# Reading a minibinder's interface with a phage XkdN-like protein

The target, a phage XkdN-like protein from Oceanobacillus: MTRPKISLMEAYMIETMRVNGITNEEIIAGVKAKDVSGWKQINEKFDFEQLIALAEKDLAAFEKVIHDGYAVKFVTVGGLERLLSLKFGKEDGKDYQKQQAGVIDLNLDEPALNELKQILSLNWKVEDGAEGISVLLKDQKDFS

The starting design, a 64-residue minibinder: MKKEEEKMLKYLKTLLDEIFSNSKEGKKKIKLVLEKLKGKVKNNEELRRIYIDLKSYYNYYIKQ

Co-folded model of the target and the binder:
Amino acid sequence: MTRPKISLMEAYMIETMRVNGITNEEIIAGVKAKDVSGWKQINEKFDFEQLIALAEKDLAAFEKVIHDGYAVKFVTVGGLERLLSLKFGKEDGKDYQKQQAGVIDLNLDEPALNELKQILSLNWKVEDGAEGISVLLKDQKDFS
Amino acid sequence: MKKEEEKMLKYLKTLLDEIFSNSKEGKKKIKLVLEKLKGKVKNNEELRRIYIDLKSYYNYYIKQ
Repeated sequence: MTRPKISLMEAYMIETMRVNGITNEEIIAGVKAKDVSGWKQINEKFDFEQLIALAEKDLAAFEKVIHDGYAVKFVTVGGLERLLSLKFGKEDGKDYQKQQAGVIDLNLDEPALNELKQILSLNWKVEDGAEGISVLLKDQKDFS
Repeated sequence: MKKEEEKMLKYLKTLLDEIFSNSKEGKKKIKLVLEKLKGKVKNNEELRRIYIDLKSYYNYYIKQ
């Protein structure tokens, strides 16, 4: 069974809530109650009502996103960097080196790497590099 | 100029949301946007990031 796919912004909302101590059960309960008002203090720029809309389309899929994991419809280069920070606690210049088309020298353990691979959209490749993991857009020659 | 680049960036960010949501309207615009960005991204890192993202999306979601 493949993971439900969500937008990059929806992933940001979920992971930002998690970093701020909101549990999976609280996320689901808030969405089911159609009450996200308590979450706006976390980030006033996020439109958390988008999560309600996502769940209204398919609640079972939303619960799978929360409990089992998600894939992202399309991960941008900036999105990779932000997800590495929000979900994996990895920062540019500490845990990897920023590149134009991704990141190199990334330190991730095997469970985290497997999770990242399941989140990434199909336009990314993950390879062992000389000094760590590289996560780079496929067809890099089009970008140099 | 910075103001023109800021207007372009705002427009492109809105368009990117349409494209990455698999909107048919956004998909029709992608080739035109790629042509407009070609040659303009060398000295603007943020525009180059958008070009790279759009080119990648085009290669894997439009071009097949």

The binder meets the target mainly through helix 3, which runs from the target's charged Glu81 and Lys98 to a greasy surface formed by Phe74, Leu122, Leu137 and Phe143. Binder helix 1 reaches the target's Phe74 and Thr76.

Nothing here is measured: every structure and every effect on binding is computed. Each variant is compared with the parent sequence, the best design so far, and only improvements carry forward.

## Arginine in place of Lys38

Problem: The binder's Lys38 sits in a loop, without lasting target contact. Does predicted binding get worse or better with arginine?

Solution: Most likely neither. Arginine keeps the positive charge and likewise finds no regular partner.

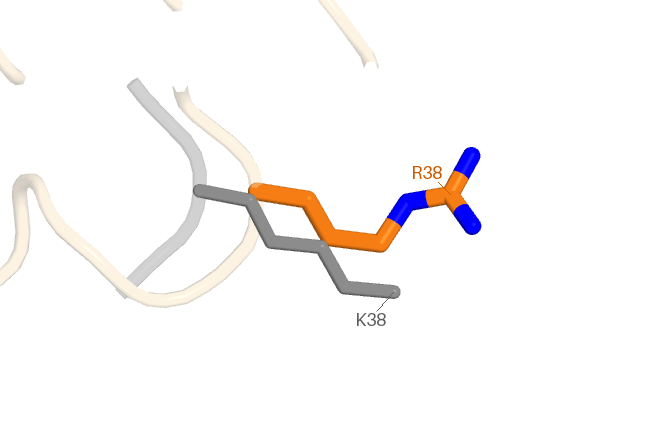
Arginine (orange) replaces Lys38 (gray), with target residues, blue in other close-ups, too distant to draw. The close-ups each come from a single predicted structure, whose polar contacts are dashed; the discussion ignores those that don't recur across predictions.

## Threonine in place of Ser56

Problem: Binder Ser56, in helix 3, hydrogen-bonds to the target's Asn123 and nestles against Leu137 and Phe143. Does threonine hurt or help?

Solution: It hurts predicted binding, and no reliable bound arrangement emerges. Threonine keeps the hydroxyl, so its extra methyl group may crowd a tight spot.

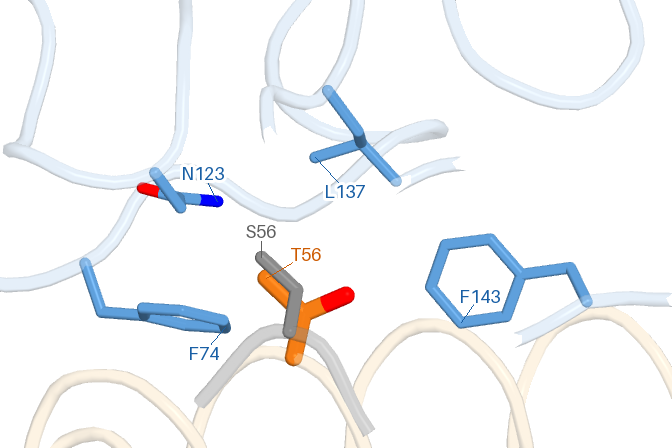
Threonine replaces Ser56 beside target Phe74, Asn123, Leu137 and Phe143.

## Arginine in place of Lys55, threonine in place of Ser56

Problem: Binder Lys55 leans on target Phe143, while binder Ser56 meets Asn123, Leu137 and Phe143. Is binding better after both mutations?

Solution: No, it is predicted to be far worse, and the binder's placement is uncertain. Arginine may compound threonine's harm, but it is not tested alone.

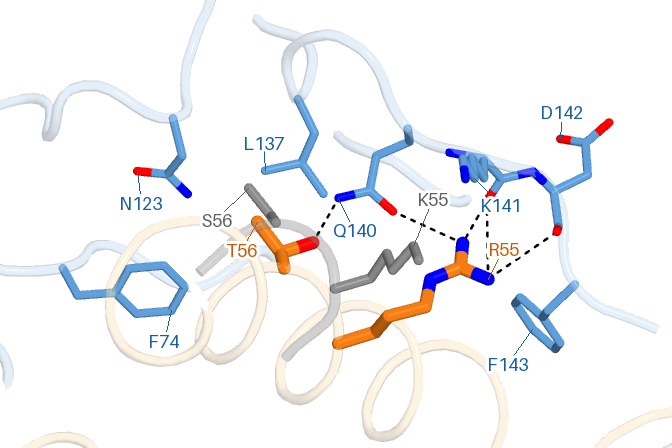
Arginine and threonine replace Lys55 and Ser56 near target Asn123, Leu137, Asp142 and Phe143.

## Serine in place of Asp53

Problem: Binder Asp53, in helix 3, touches target Thr76 and hydrogen-bonds to Val77's backbone. Is binding diminished with serine?

Solution: No, predicted binding is about the same. Serine keeps both interactions and also touches target Phe74, while contacts elsewhere reshuffle. A small polar group apparently suffices.

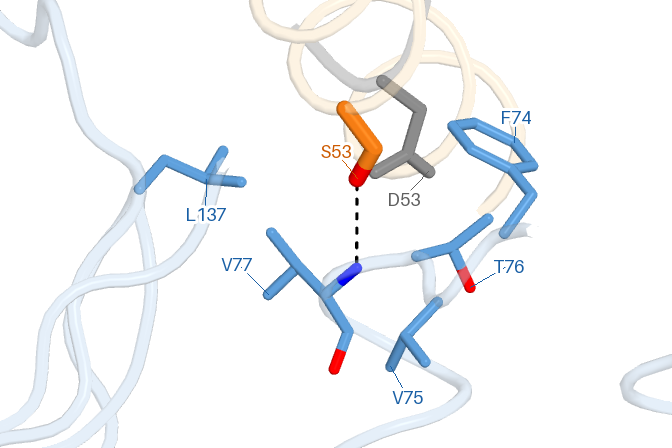
Serine replaces Asp53 near target Phe74, Thr76 and Val77.

## Serine in place of Met1, phenylalanine in place of Arg49

Problem: Binder Met1 has no lasting target contact. Arg49, in helix 3, rests on target Val77 and forms a salt bridge with Glu81, near the like-charged Lys98. What happens to affinity with both mutations?

Solution: Predicted affinity falls. Ser1 stays unengaged, Phe49 touches only target Gln100, and binder Asn59 loses its hydrogen bond to target Asp142. An aromatic ring may suit this polar patch poorly, though neither mutation is isolated.

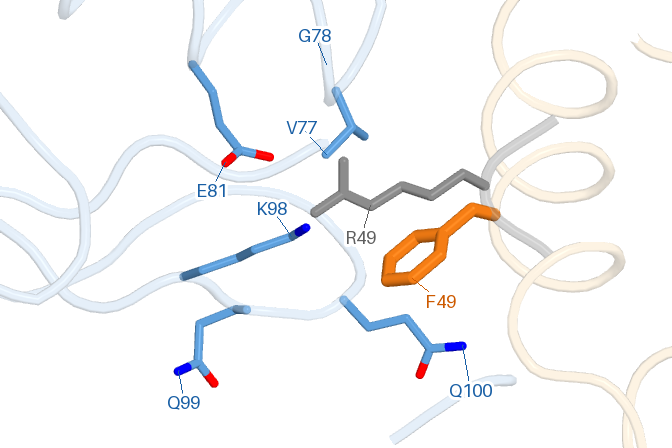
Phenylalanine replaces Arg49 near target Val77, Glu81, Lys98 and Gln100.

## Phenylalanine in place of Arg49, tryptophan in place of Tyr60

Problem: Binder Arg49 meets target Val77 and Glu81. Tyr60, further along helix 3, lies against target Leu122, Asn123, Lys138 and Asp139, hydrogen-bonding to the last. Does this pair make binding worse or better?

Solution: Worse, the prediction says. Trp60 preserves tyrosine's contacts, whereas Phe49 trades arginine's for target Lys98 and Gln100. Suspicion again falls on phenylalanine, without proof.

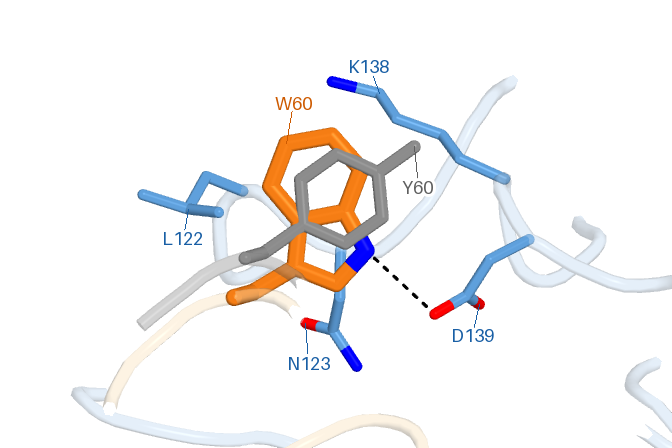
Tryptophan replaces Tyr60 beside target Leu122, Asn123, Lys138 and Asp139.

## Aspartate in place of Asn59

Problem: Binder Asn59, in helix 3, hydrogen-bonds to target Asp142. Does aspartate hurt or help predicted binding?

Solution: Neither. The bond disappears, as one might expect between two acidic groups, which suggests it contributes little.

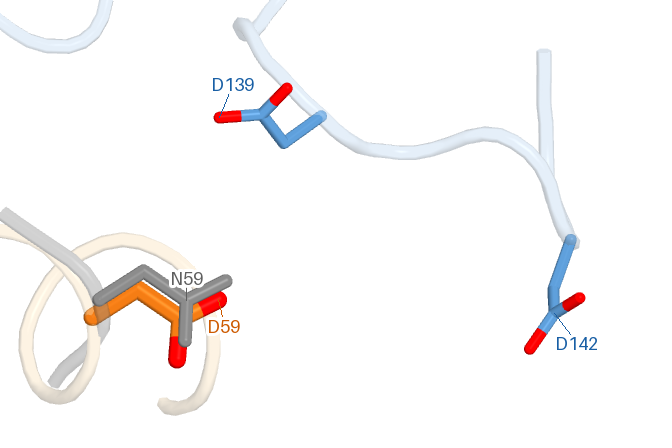
Aspartate replaces Asn59 near target Asp139 and Asp142.

## Aspartate in place of Glu45

Problem: Binder Glu45, early in helix 3, forms a salt bridge with target Lys98. Is binding better with aspartate?

Solution: Not better; it is computed to be essentially unchanged. The shorter side chain loses the bridge, which may be worth little when water competes for both charges.

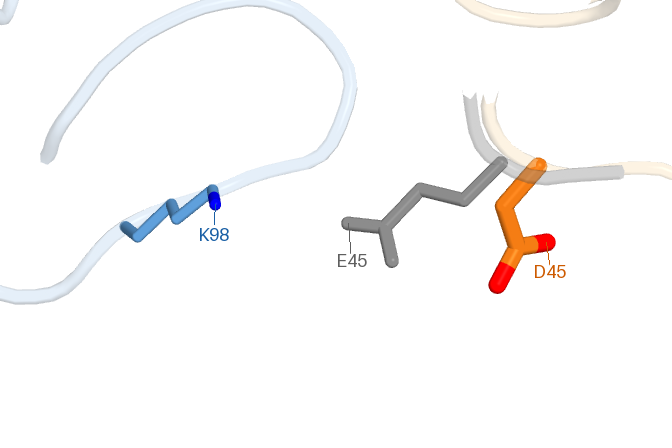
Aspartate replaces Glu45 near target Lys98.

## Isoleucine in place of Phe20, arginine in place of Lys38

Problem: Binder Phe20, in helix 1, presses on target Phe74 and Thr76, while loop residue Lys38 has no regular partner. Is binding diminished in this variant?

Solution: No, predicted binding is enhanced, and both mutations enter the parent sequence. Ile20 touches target Phe74, and Arg38 just grazes Ser144. Because Arg38 alone makes little difference, isoleucine is the likelier cause, perhaps fitting more easily than a ring.

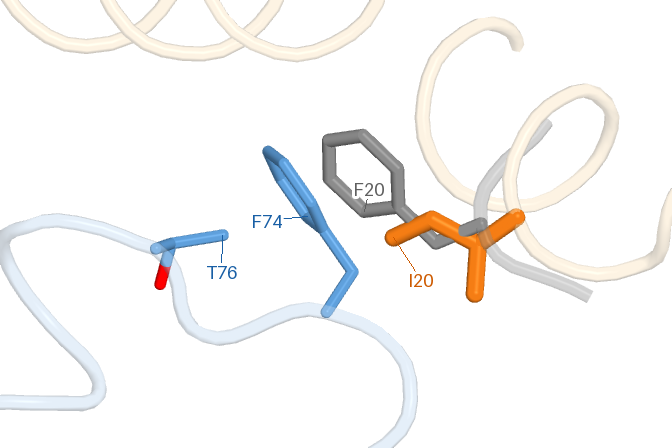
Isoleucine replaces Phe20 beside target Phe74 and Thr76.

## Tyrosine in place of Ser56

Problem: Binder Ser56 still bonds to target Asn123 and touches Leu137 and Phe143. What happens to affinity when tyrosine is introduced?

Solution: Modelled affinity falls. Tyrosine reaches target Phe74, Leu137, Lys138 and Phe143 and hydrogen-bonds to the backbone from Lys138 to Gln140. However, the Asn123 bond goes, as does binder Arg48's bond to target Gln100. Making room for the ring probably costs more than the new contacts repay.

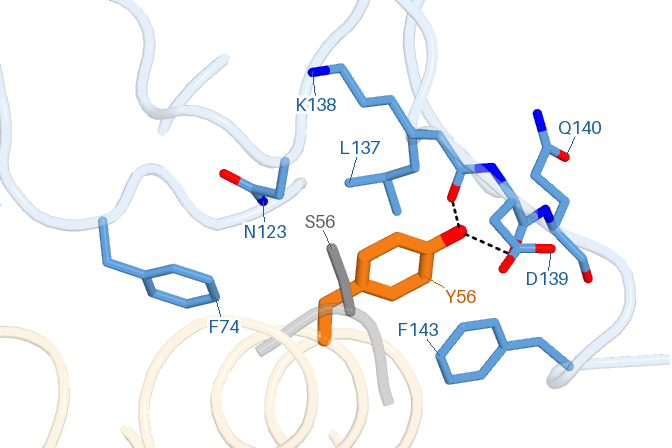
Tyrosine replaces Ser56 among target Phe74, Asn123, Leu137, Lys138 and Phe143.

## Isoleucine in place of Tyr61

Problem: Binder Tyr61, late in helix 3, touches target Phe74 and hydrogen-bonds to Lys73's backbone. Is predicted binding better with isoleucine?

Solution: Better, yes, and Ile61 joins the parent sequence. It gives up the hydrogen bond but keeps Phe74, which binder Ile19 now touches too. Binder Ile20 gains backbone-to-backbone hydrogen bonds with target Leu8 and Met9. The smaller side chain may let helix 1 settle closer.

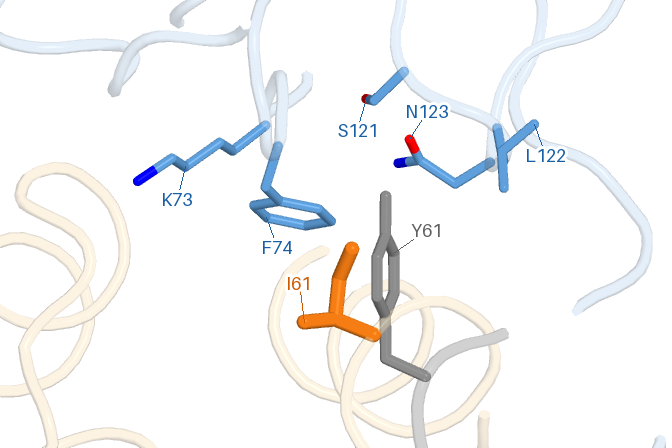
Isoleucine replaces Tyr61 near target Lys73, Phe74 and Leu122.

## Aspartate in place of Glu18

Problem: Binder Glu18, in helix 1, makes no persistent target contact. Is binding diminished with aspartate?

Solution: No, it is predicted to be undiminished. Binder Tyr51 picks up target Phe143, but Asp18 stays unengaged, so its length probably matters little.

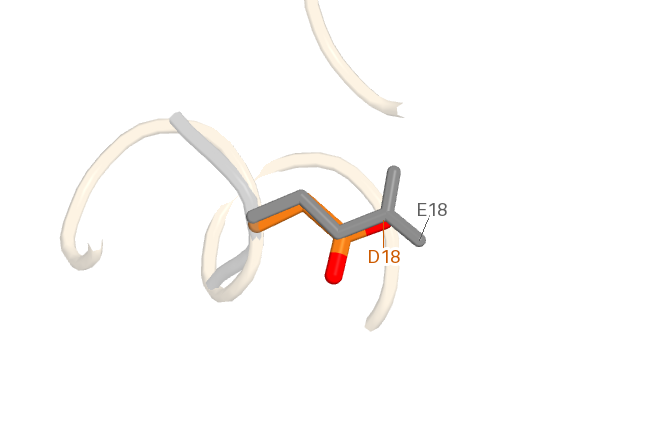
Aspartate replaces Glu18, with no target residue close enough to draw.

## Leucine in place of Ile20, aspartate in place of Ser56

Problem: Binder Ile20 lies against target Leu8 and Met9, bonding backbone to backbone. Binder Ser56 touches target Phe74 and Leu137 and bonds to Asn123. What happens to affinity when both change?

Solution: Predicted affinity falls sharply, leaving no dependable picture of the complex. Burying a charge beside greasy residues at position 56 is a plausible cause, but leucine may share the blame.

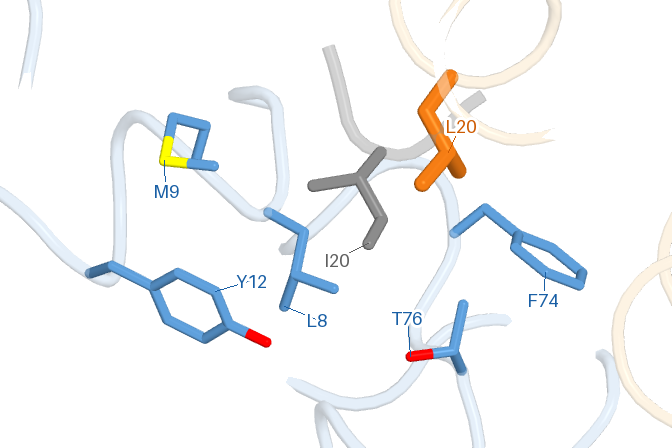
Leucine replaces Ile20 near target Leu8, Met9, Tyr12, Phe74 and Thr76.

## Phenylalanine in place of Ile20

Problem: Binder Ile20 holds target Leu8 and Met9. Does binding get worse or better with the original phenylalanine restored?

Solution: Far worse, by prediction. Phe20 touches only target Thr76, the backbone bonds vanish, and binder Ile19 leaves target Phe74. The ring seemingly keeps helix 1 from seating closely.

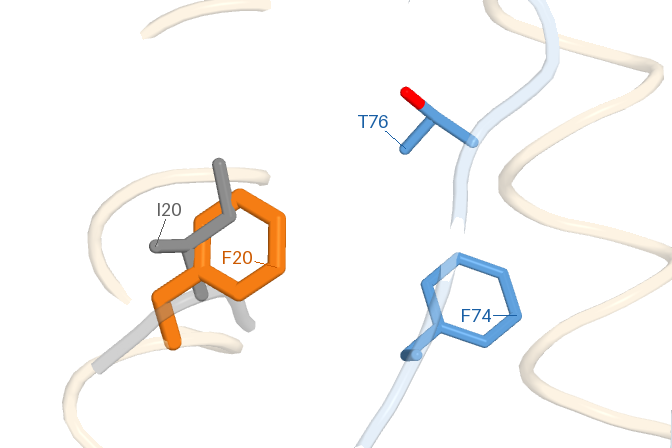
Phenylalanine replaces Ile20 near target Phe74 and Thr76, with the old binder laid onto the new pose.

## Aspartate in place of Arg49

Problem: Binder Arg49 touches target Val77 and pairs with Glu81, near Lys98. Does reversing its charge hurt or help predicted binding?

Solution: Neither. Asp49 merely brushes target Gln100, with some contacts shifting elsewhere. The salt bridge looks dispensable, perhaps because repulsion from Lys98 offsets it, so its loss alone is unlikely to explain the Phe49 variants.

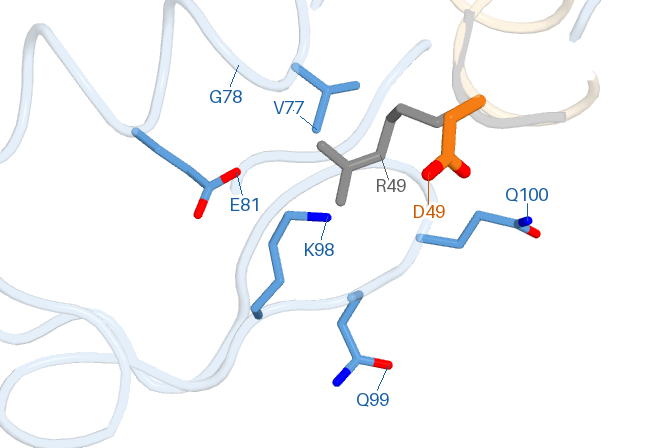
Aspartate replaces Arg49 near target Val77, Glu81, Lys98 and Gln100.

## Leucine in place of Lys24

Problem: Binder Lys24 sits in a loop with no stable target contact. Is binding better with leucine?

Solution: Yes, predicted binding improves, and the mutation is kept. Leu24 has no lasting partner either, and binder Asp53 loses its packing against target Val77. The contacts do not explain this gain.

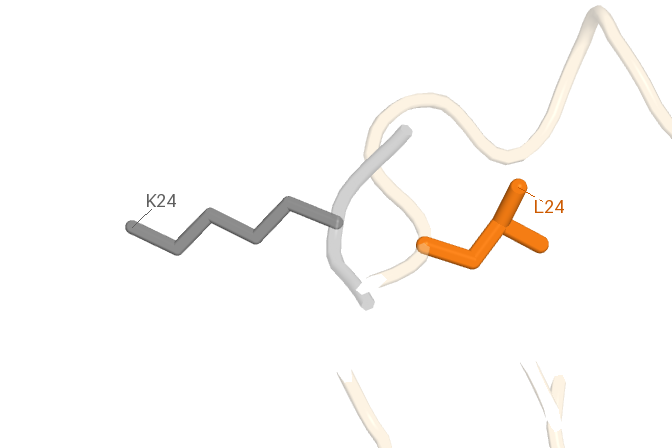
Leucine replaces Lys24, with no target residue near enough to show.

## What this target wants from a binder

The best design carries Ile20, Leu24, Arg38 and Ile61. It is predicted to bind far better than the start, through a confidently modelled interface.

Its sequence: MKKEEEKMLKYLKTLLDEIISNSLEGKKKIKLVLEKLRGKVKNNEELRRIYIDLKSYYNYIIKQ

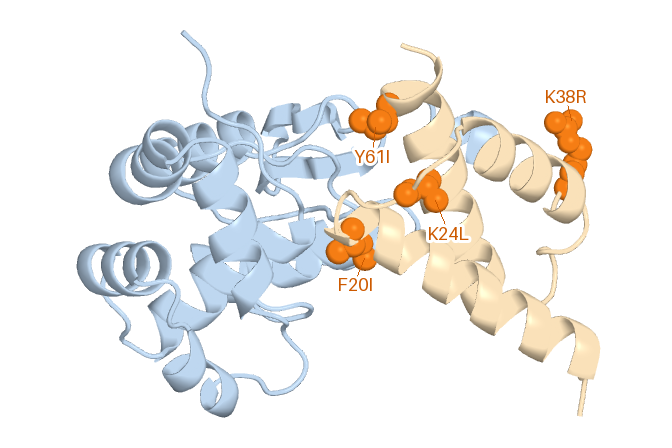
The final complex shows the target in pale blue, the binder in pale orange and the mutated side chains as orange spheres.

The predictions favor moderately sized hydrophobic side chains at binder positions 20 and 61. Ile20 lies against target Leu8, Met9 and Thr76, close enough for backbone bonds to the first two, while binder Ile19, Tyr57 and Ile61 gather around target Phe74.

Along helix 3, they favor a small serine at 56, bonded to target Asn123. Position 53 accepts aspartate or serine for its bond to target Val77's backbone, and an aromatic at 60 covers target Leu122 and Lys138 while bonding to Asp139. Binder Ile52 and Lys55 rest on target Phe143.

The polar contacts at binder positions 45, 49 and 59 each appear optional, and leucine is favored over lysine at 24 for unclear reasons. The predictions argue against added bulk at 56 and phenylalanine at 20 and, less certainly, against a charge at 56 or phenylalanine at 49.